Mutating a minibinder against a Bacillota ECF sigma factor

The target was the RNA polymerase sigma-24 subunit, ECF subfamily, from Bacillota, or possibly one domain of it.

Target sequence: MIDELLLKKAIRGDKECFIKLLEPIKESLYKVAFMYLKNEDDALDCIQESIIKAIQSLSSLKEPQYFNTWITRITINTCKDYIKKSNKVVSVDIKDYENKLVAENEEFDDMEDIQRALEKLSDKERELIVMRYLKDMSLKDISTTIDMPVGAVKSRLSRSLKRLKVHMEAR

Starting minibinder: MTLLEIARSHYRNARRIRPDNPEGLAALERMIRIAEENDDDGLTLKARWAIAMFARTGDMESLQRHLRASEARARE

Here is the predicted structure of the unmutated complex.
């Protein structure tokens, strides 16, 4: 539950109160940004820009209970804009990727398997799966976050899950 | 292997990695059982995610949150 007094102070320009509102959800926002950008520095840059945008539009938040949905929406849109502006042909340096794998010395790769399966989905499909099952957002909150009717969210989520299942079971 | 069979395999791996946390392992097993009882691929995905995160981090607080979310979703 969002502290309404803390929100009111943040709306009046108290940046320390705004930062306190963010602390419980910063890691969650980072995970969302990383799922879109797949680069730690880019995700952090997007979070920084998202915070700036959030401060600028905080007074437009009409109901405190929607703070998490609202800031997540700003973060997703900022990530999408970042991708468009970069015109990303992602030239990931193969050597850096290989060095990362060697440095980690990993026998534990279950998380990478889930991430690889998610990468085979379209950006929209992946967004829905992450919000619903990894961030545990309700269908109503997802509907509000991506501006899509609940029925459409249910339908696309069902299709997205079926596609993910195929990729995960094909191994 | 079905999505559920994959989740059970990963649960067995989590048991090998973190054998000294029976509360965590019980929570993971309950998540798998909830998914199985409801024949729900989404709940199965949640269980697999929780297994991977717990094996990697041992974070009981995060695991309990995921379990509560699965329980709530199963009830609608």

All structures described here were modeled, and the binding outcomes are predictions drawn from them rather than measurements.

The first variant carried I17F in binder helix 1, where isoleucine only grazed target F108. Predicted binding was essentially unchanged from the starting design, which remained the current lead. F17 found no lasting partner, suggesting that this position lay too far out for a larger side chain to help.

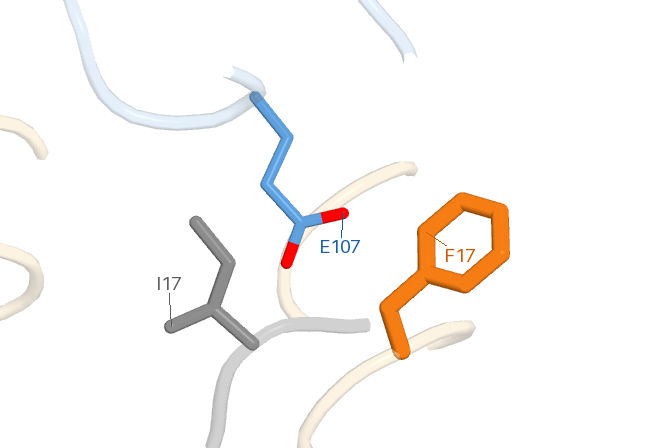
I17F near target E107, with the old side chain in gray, the new one in orange and the target in blue. Each close-up shows one of several predicted models, with close polar atoms joined by dashes; the description keeps to bonds found in a majority of the models.

H10F/I17T/M53L revisited position 17 and changed two more binder residues. H10, in helix 1, had touched and hydrogen-bonded to target D110, while M53, in helix 3, rested against target M111. The variant performed on a par with the current lead in silico and was set aside. F10 and L53 kept the same neighbors, although phenylalanine could not form the hydrogen bond, and T17 made no sustained contact.

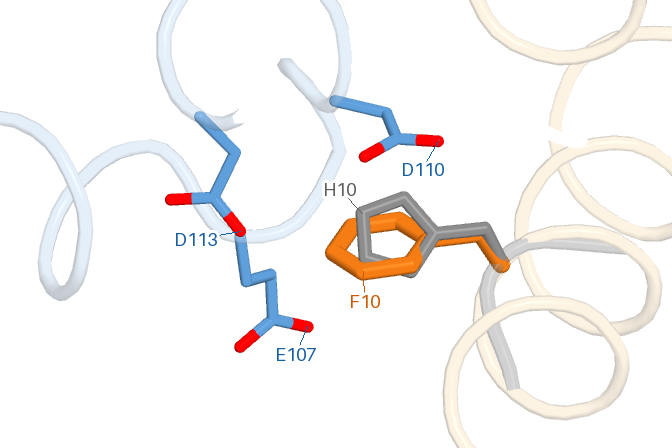
H10F with target E107, D110 and D113.

R65H, in binder helix 4, replaced an arginine that brushed target D136. It was computed to be neutral and was not kept. Histidine made equally marginal contact, so a positive charge here probably contributed little.

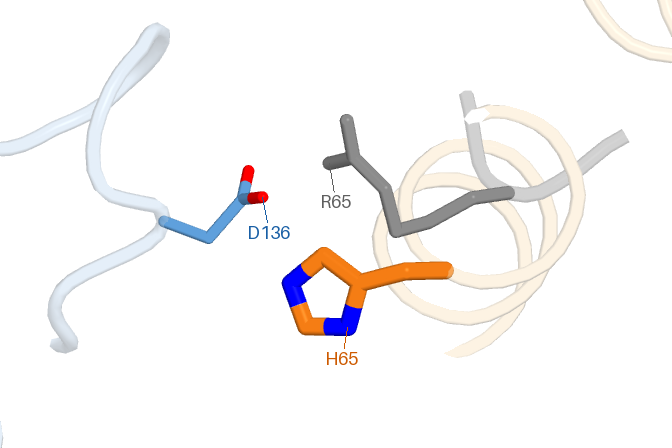
R65H beside target D136.

H10Y/R65E/R73M combined new residues at binder positions 10 and 65, near target D110 and D136 respectively, with a further change in helix 4. There, R73 had hydrogen-bonded to the backbone of target R132 while lying against its positively charged side chain. The combination was predicted to strengthen binding and became the current lead. In a shifted pose, Y10 lay against target F108 and D110 and hydrogen-bonded to D113 and R171. M73 contacted target R132 and Y133, while E65 stayed peripheral. Tyrosine's reach and relief of the repulsion between arginines were both plausible contributors, but no mutation could be credited alone.

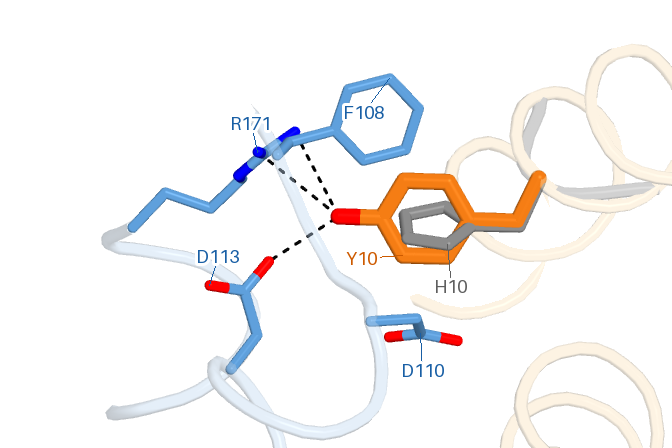
H10Y with target F108, D110, D113 and R171.

D41P/L45F/E76I changed two positions in binder helix 3 and the C-terminal residue. D41 and E76 had formed salt bridges with target K165 and R132, respectively, and L45 sat against target Y133, L164 and M168. No appreciable change in affinity was expected, and the current lead stood. F45 extended its contacts to target I114, L118, I129 and L134, but both salt bridges disappeared. Gains and losses may have canceled.

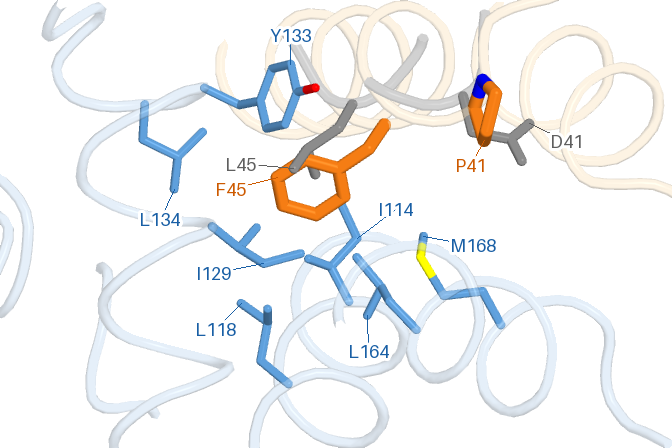
L45F and D41P, with target I114, L118, I129, Y133, L134, L164 and M168.

K46A shortened a lysine in binder helix 3 that lay along target Y133, hydrogen-bonded to its backbone and formed a salt bridge with D136. The complex was predicted to be about as stable as before, and the mutation was not adopted. Alanine retained only a faint contact with target Y133. The lysine's polar interactions may have offered little net gain because water competed for the same groups.

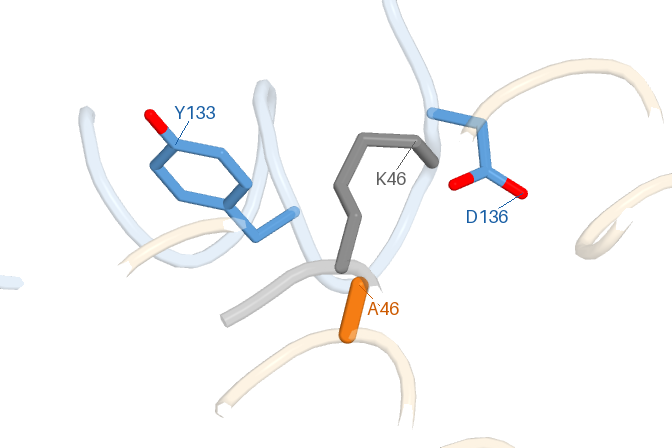
K46A with target Y133 and D136.

E76R reversed the charge of the binder's terminal glutamate, the partner of target R132. It was predicted to weaken binding and was rejected. R76 had no persistent target contact, and binder N13 lost touch with target F108, although binder R56 gained a salt bridge to target D109. Since isoleucine had been tolerated here within a combination, a positive charge near target R132 may have mattered beyond the missing salt bridge.

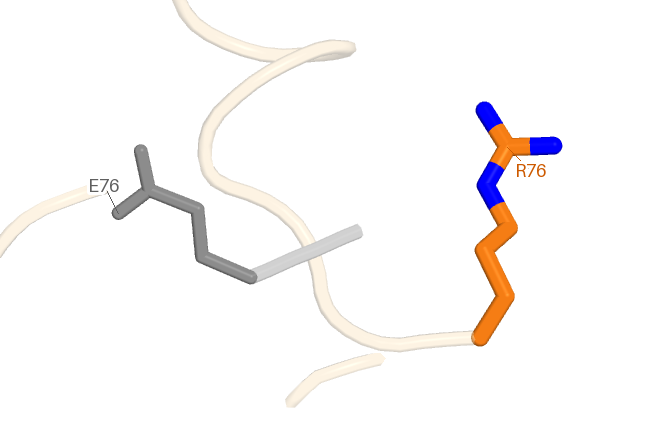
E76R, with no target residue near enough to be drawn.

A69E, in binder helix 4, replaced an alanine nestled against target D136. The variant underperformed by a wide margin in silico and was dropped. Glutamate still touched that aspartate, bringing two negative charges together. Repulsion, perhaps compounded by crowding, was the likely cause.

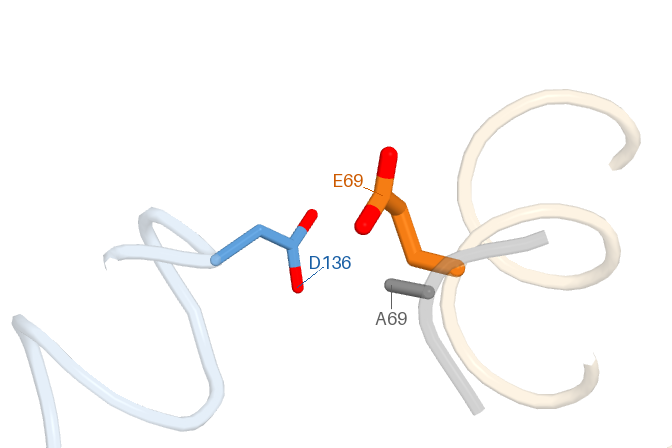
A69E against target D136.

M1K changed the binder's N-terminal methionine, which made only glancing contact with target E169. This mutation was computed to be strongly unfavorable and was discarded. The variant could not be placed reliably on the target, and the slight original contact did not explain so large an effect.

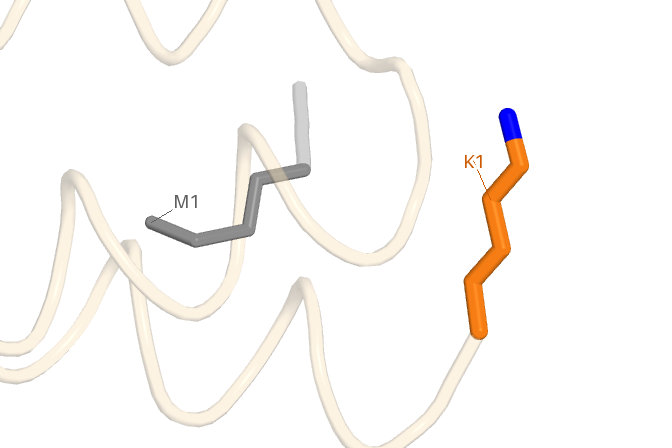
M1K overlaid on the earlier design's pose, with no target residue near enough to be drawn.

L45F was then tested alone, enlarging the helix 3 leucine that contacted target Y133, L164 and M168. It was expected to enhance affinity and joined the current lead. Phenylalanine kept those neighbors and also reached target I114, I129 and L134, probably filling a hydrophobic pocket that leucine had left partly empty. In hindsight, D41P, E76I or both had likely masked this benefit. Testing a mutation separately can reveal what a combination hides.

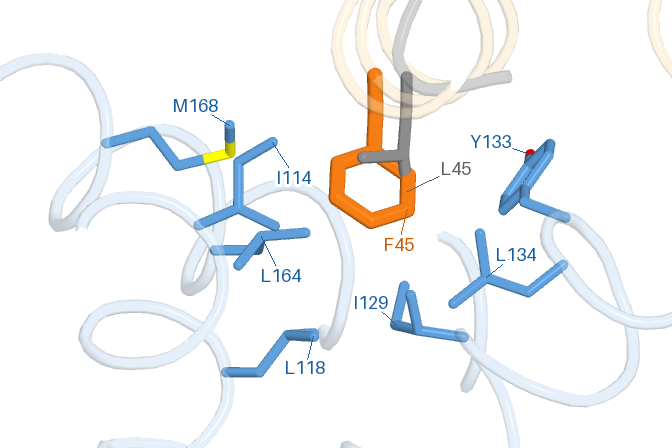
L45F among target I114, L118, I129, Y133, L134, L164 and M168.

W49D, one turn along binder helix 3, replaced a tryptophan spanning target M111, I114 and L134. It was predicted to destabilize the complex severely and was not retained. Aspartate reached only target L134, and binder M53 lost its contact with target M111. The mutation probably both stripped away nonpolar surface and put a charge where it was poorly solvated.

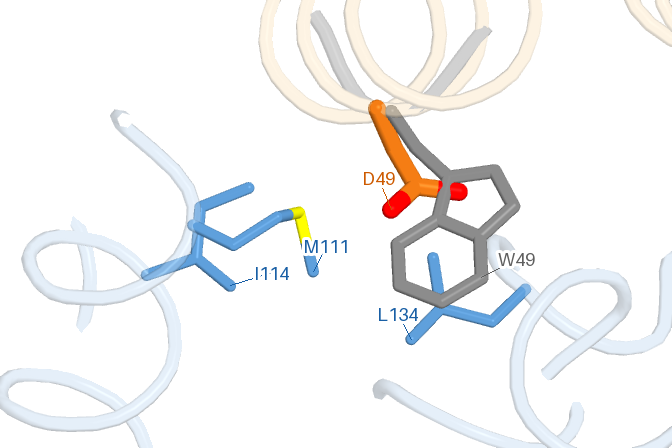
W49D with target M111, I114 and L134.

Y10I removed the helix 1 tyrosine that lay against target F108 and D110 and hydrogen-bonded to D113. In silico, the variant roughly matched the current lead, which stayed in place. The pose shifted, and isoleucine touched only target D110. The tyrosine's hydrogen bond therefore appeared dispensable in this background.

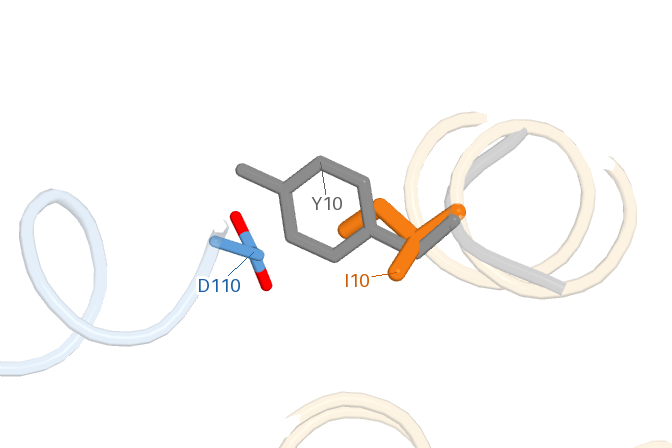
Y10I beside target D110.

M53F placed an aromatic ring in binder helix 3, where methionine had contacted only target M111. The variant outperformed the current lead in silico and replaced it. F53 kept that contact and reached target Y30, K31 and F34, while binder W49 gained target K31 and M35 but lost I114. The ring likely helped by bridging to a second part of the target, which leucine at this position had not done.

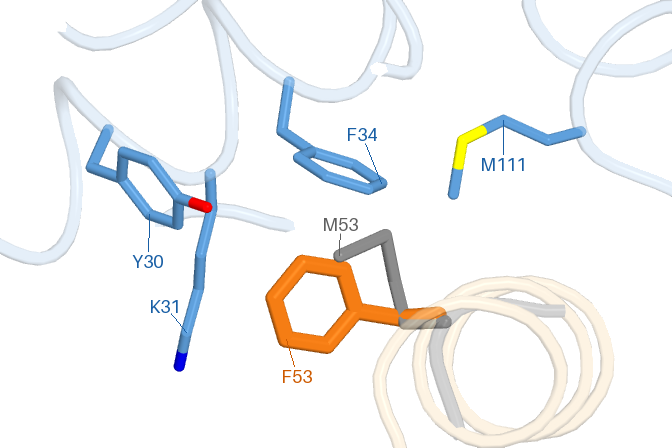
M53F with target Y30, K31, F34 and M111.

R48Y altered an arginine in binder helix 3 that formed a salt bridge with target D110 and leaned on M168. It was expected to reduce affinity, so arginine stayed. Tyrosine contacted target I114 and M168 but gave up the salt bridge. Binder H66 also lost hydrogen bonds to target K31 and D136, and binder R56 left target M111, hinting that the rigid ring disturbed the wider fit.

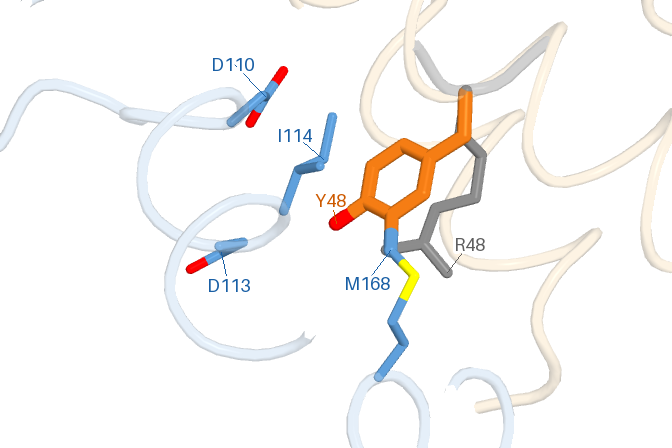
R48Y with target D110, D113, I114 and M168.

L3F enlarged a leucine in binder helix 1 that touched target M168 and made a backbone hydrogen bond with E169. Its computed effect was negligible, and it was not carried forward. F3 kept those interactions and added contact with target K165 and E169, but binder F53 lost target K31 and M111. Gains at one edge may have been paid for at another.

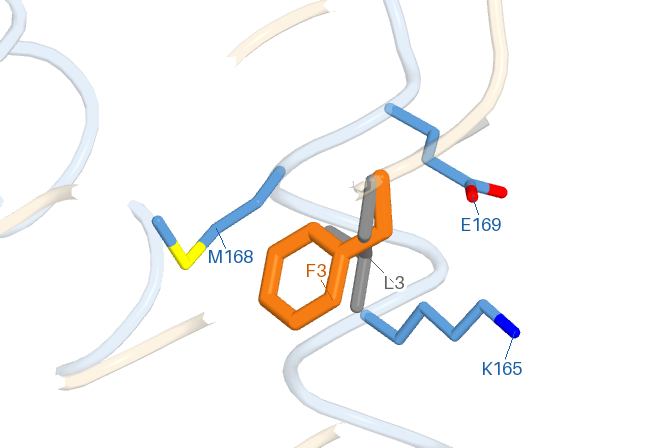
L3F with target K165, M168 and E169.

R48L offered another substitute for the helix 3 arginine that engaged target D110 and M168. It was predicted to stabilize the complex and was added to the current lead. Like tyrosine, leucine gave up the salt bridge and contacted target I114 and M168, so the difference probably lay in size and shape. The smaller aliphatic side chain seemed to let helix 1 settle closer: binder I6 now reached target M168, and binder Y10 touched target I114 and hydrogen-bonded to the backbone of D110.

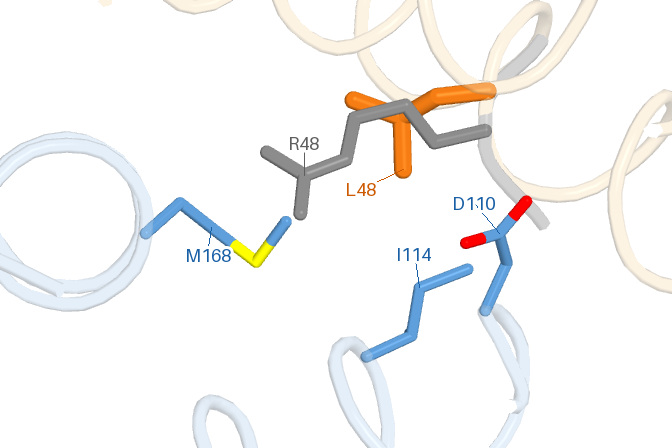
R48L with target D110, I114 and M168.

L3H/Y10L/W49Y changed residues in binder helices 1 and 3. L3 had contacted target K165, M168 and E169, Y10 had engaged D110 and I114, and W49 had covered M111, I114 and L134. The combination was predicted to weaken binding greatly and was rejected. H3 retained only target K165, L10 only D110, and Y49 traded I114 for M35. Binder L48 also lost target I114. Uncovering this hydrophobic surface was a plausible cause, though the mutations' shares could not be separated.

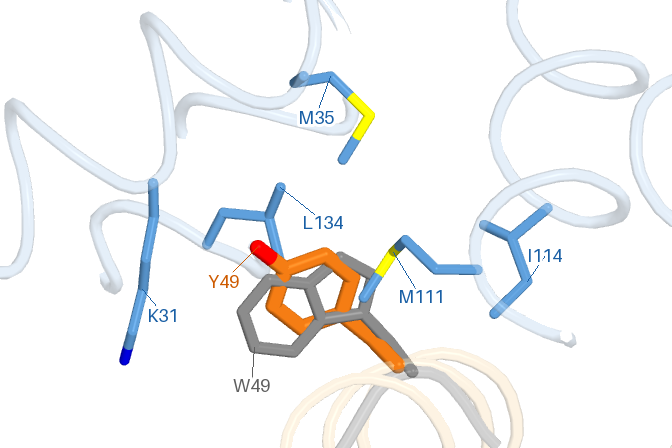
W49Y with target K31, M35, M111, I114 and L134.

The best design overall carried H10Y/L45F/R48L/M53F/R65E/R73M. It far outperformed the starting design in silico, and its interface was modeled with confidence.

Final minibinder: MTLLEIARSYYRNARRIRPDNPEGLAALERMIRIAEENDDDGLTFKALWAIAFFARTGDMESLQEHLRASEAMARE

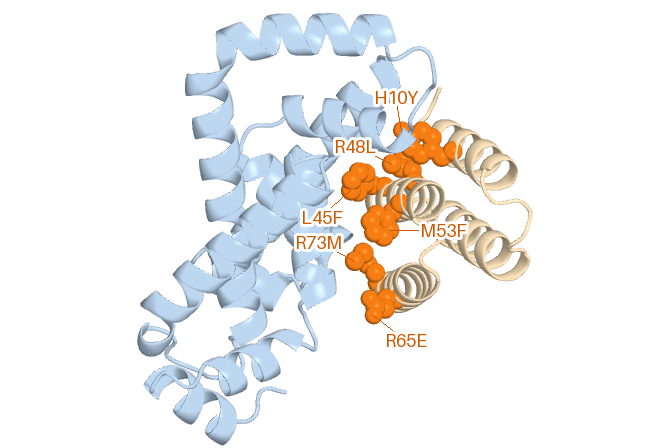
The final complex, with the target in pale blue, the binder in pale orange and the side chains that differ from the start as orange spheres.

The predictions favored a hydrophobic face on binder helix 3, with side chains sized to their sites. Phenylalanine at position 45 suited the pocket formed by target I114, I129, Y133, L134 and L164, and a compact leucine at 48 suited target I114 and M168. Tryptophan at 49 covered target M111, I114 and L134, while phenylalanine at 53 linked target M111 to K31.

Around this core, the models accepted leucine or phenylalanine at binder position 3, near target M168, and tyrosine or isoleucine at 10, near target D110. They favored keeping a small, uncharged residue at binder position 69, against target D136. Near target R132, the best design had an uncharged M73 and an acidic E76. It also kept salt bridges from binder D41 to target K165 and from binder K46 to target D136, though the latter appeared expendable. Binder positions 17 and 65 showed little preference in the variants tried.

The changes to avoid, according to the predictions, were an acidic residue at binder position 49 or 69, arginine at 76, tyrosine at 48 and, for unclear reasons, lysine at 1. Overall, the modeled target rewarded well-fitted coverage of its nonpolar surface more than it rewarded individual polar contacts.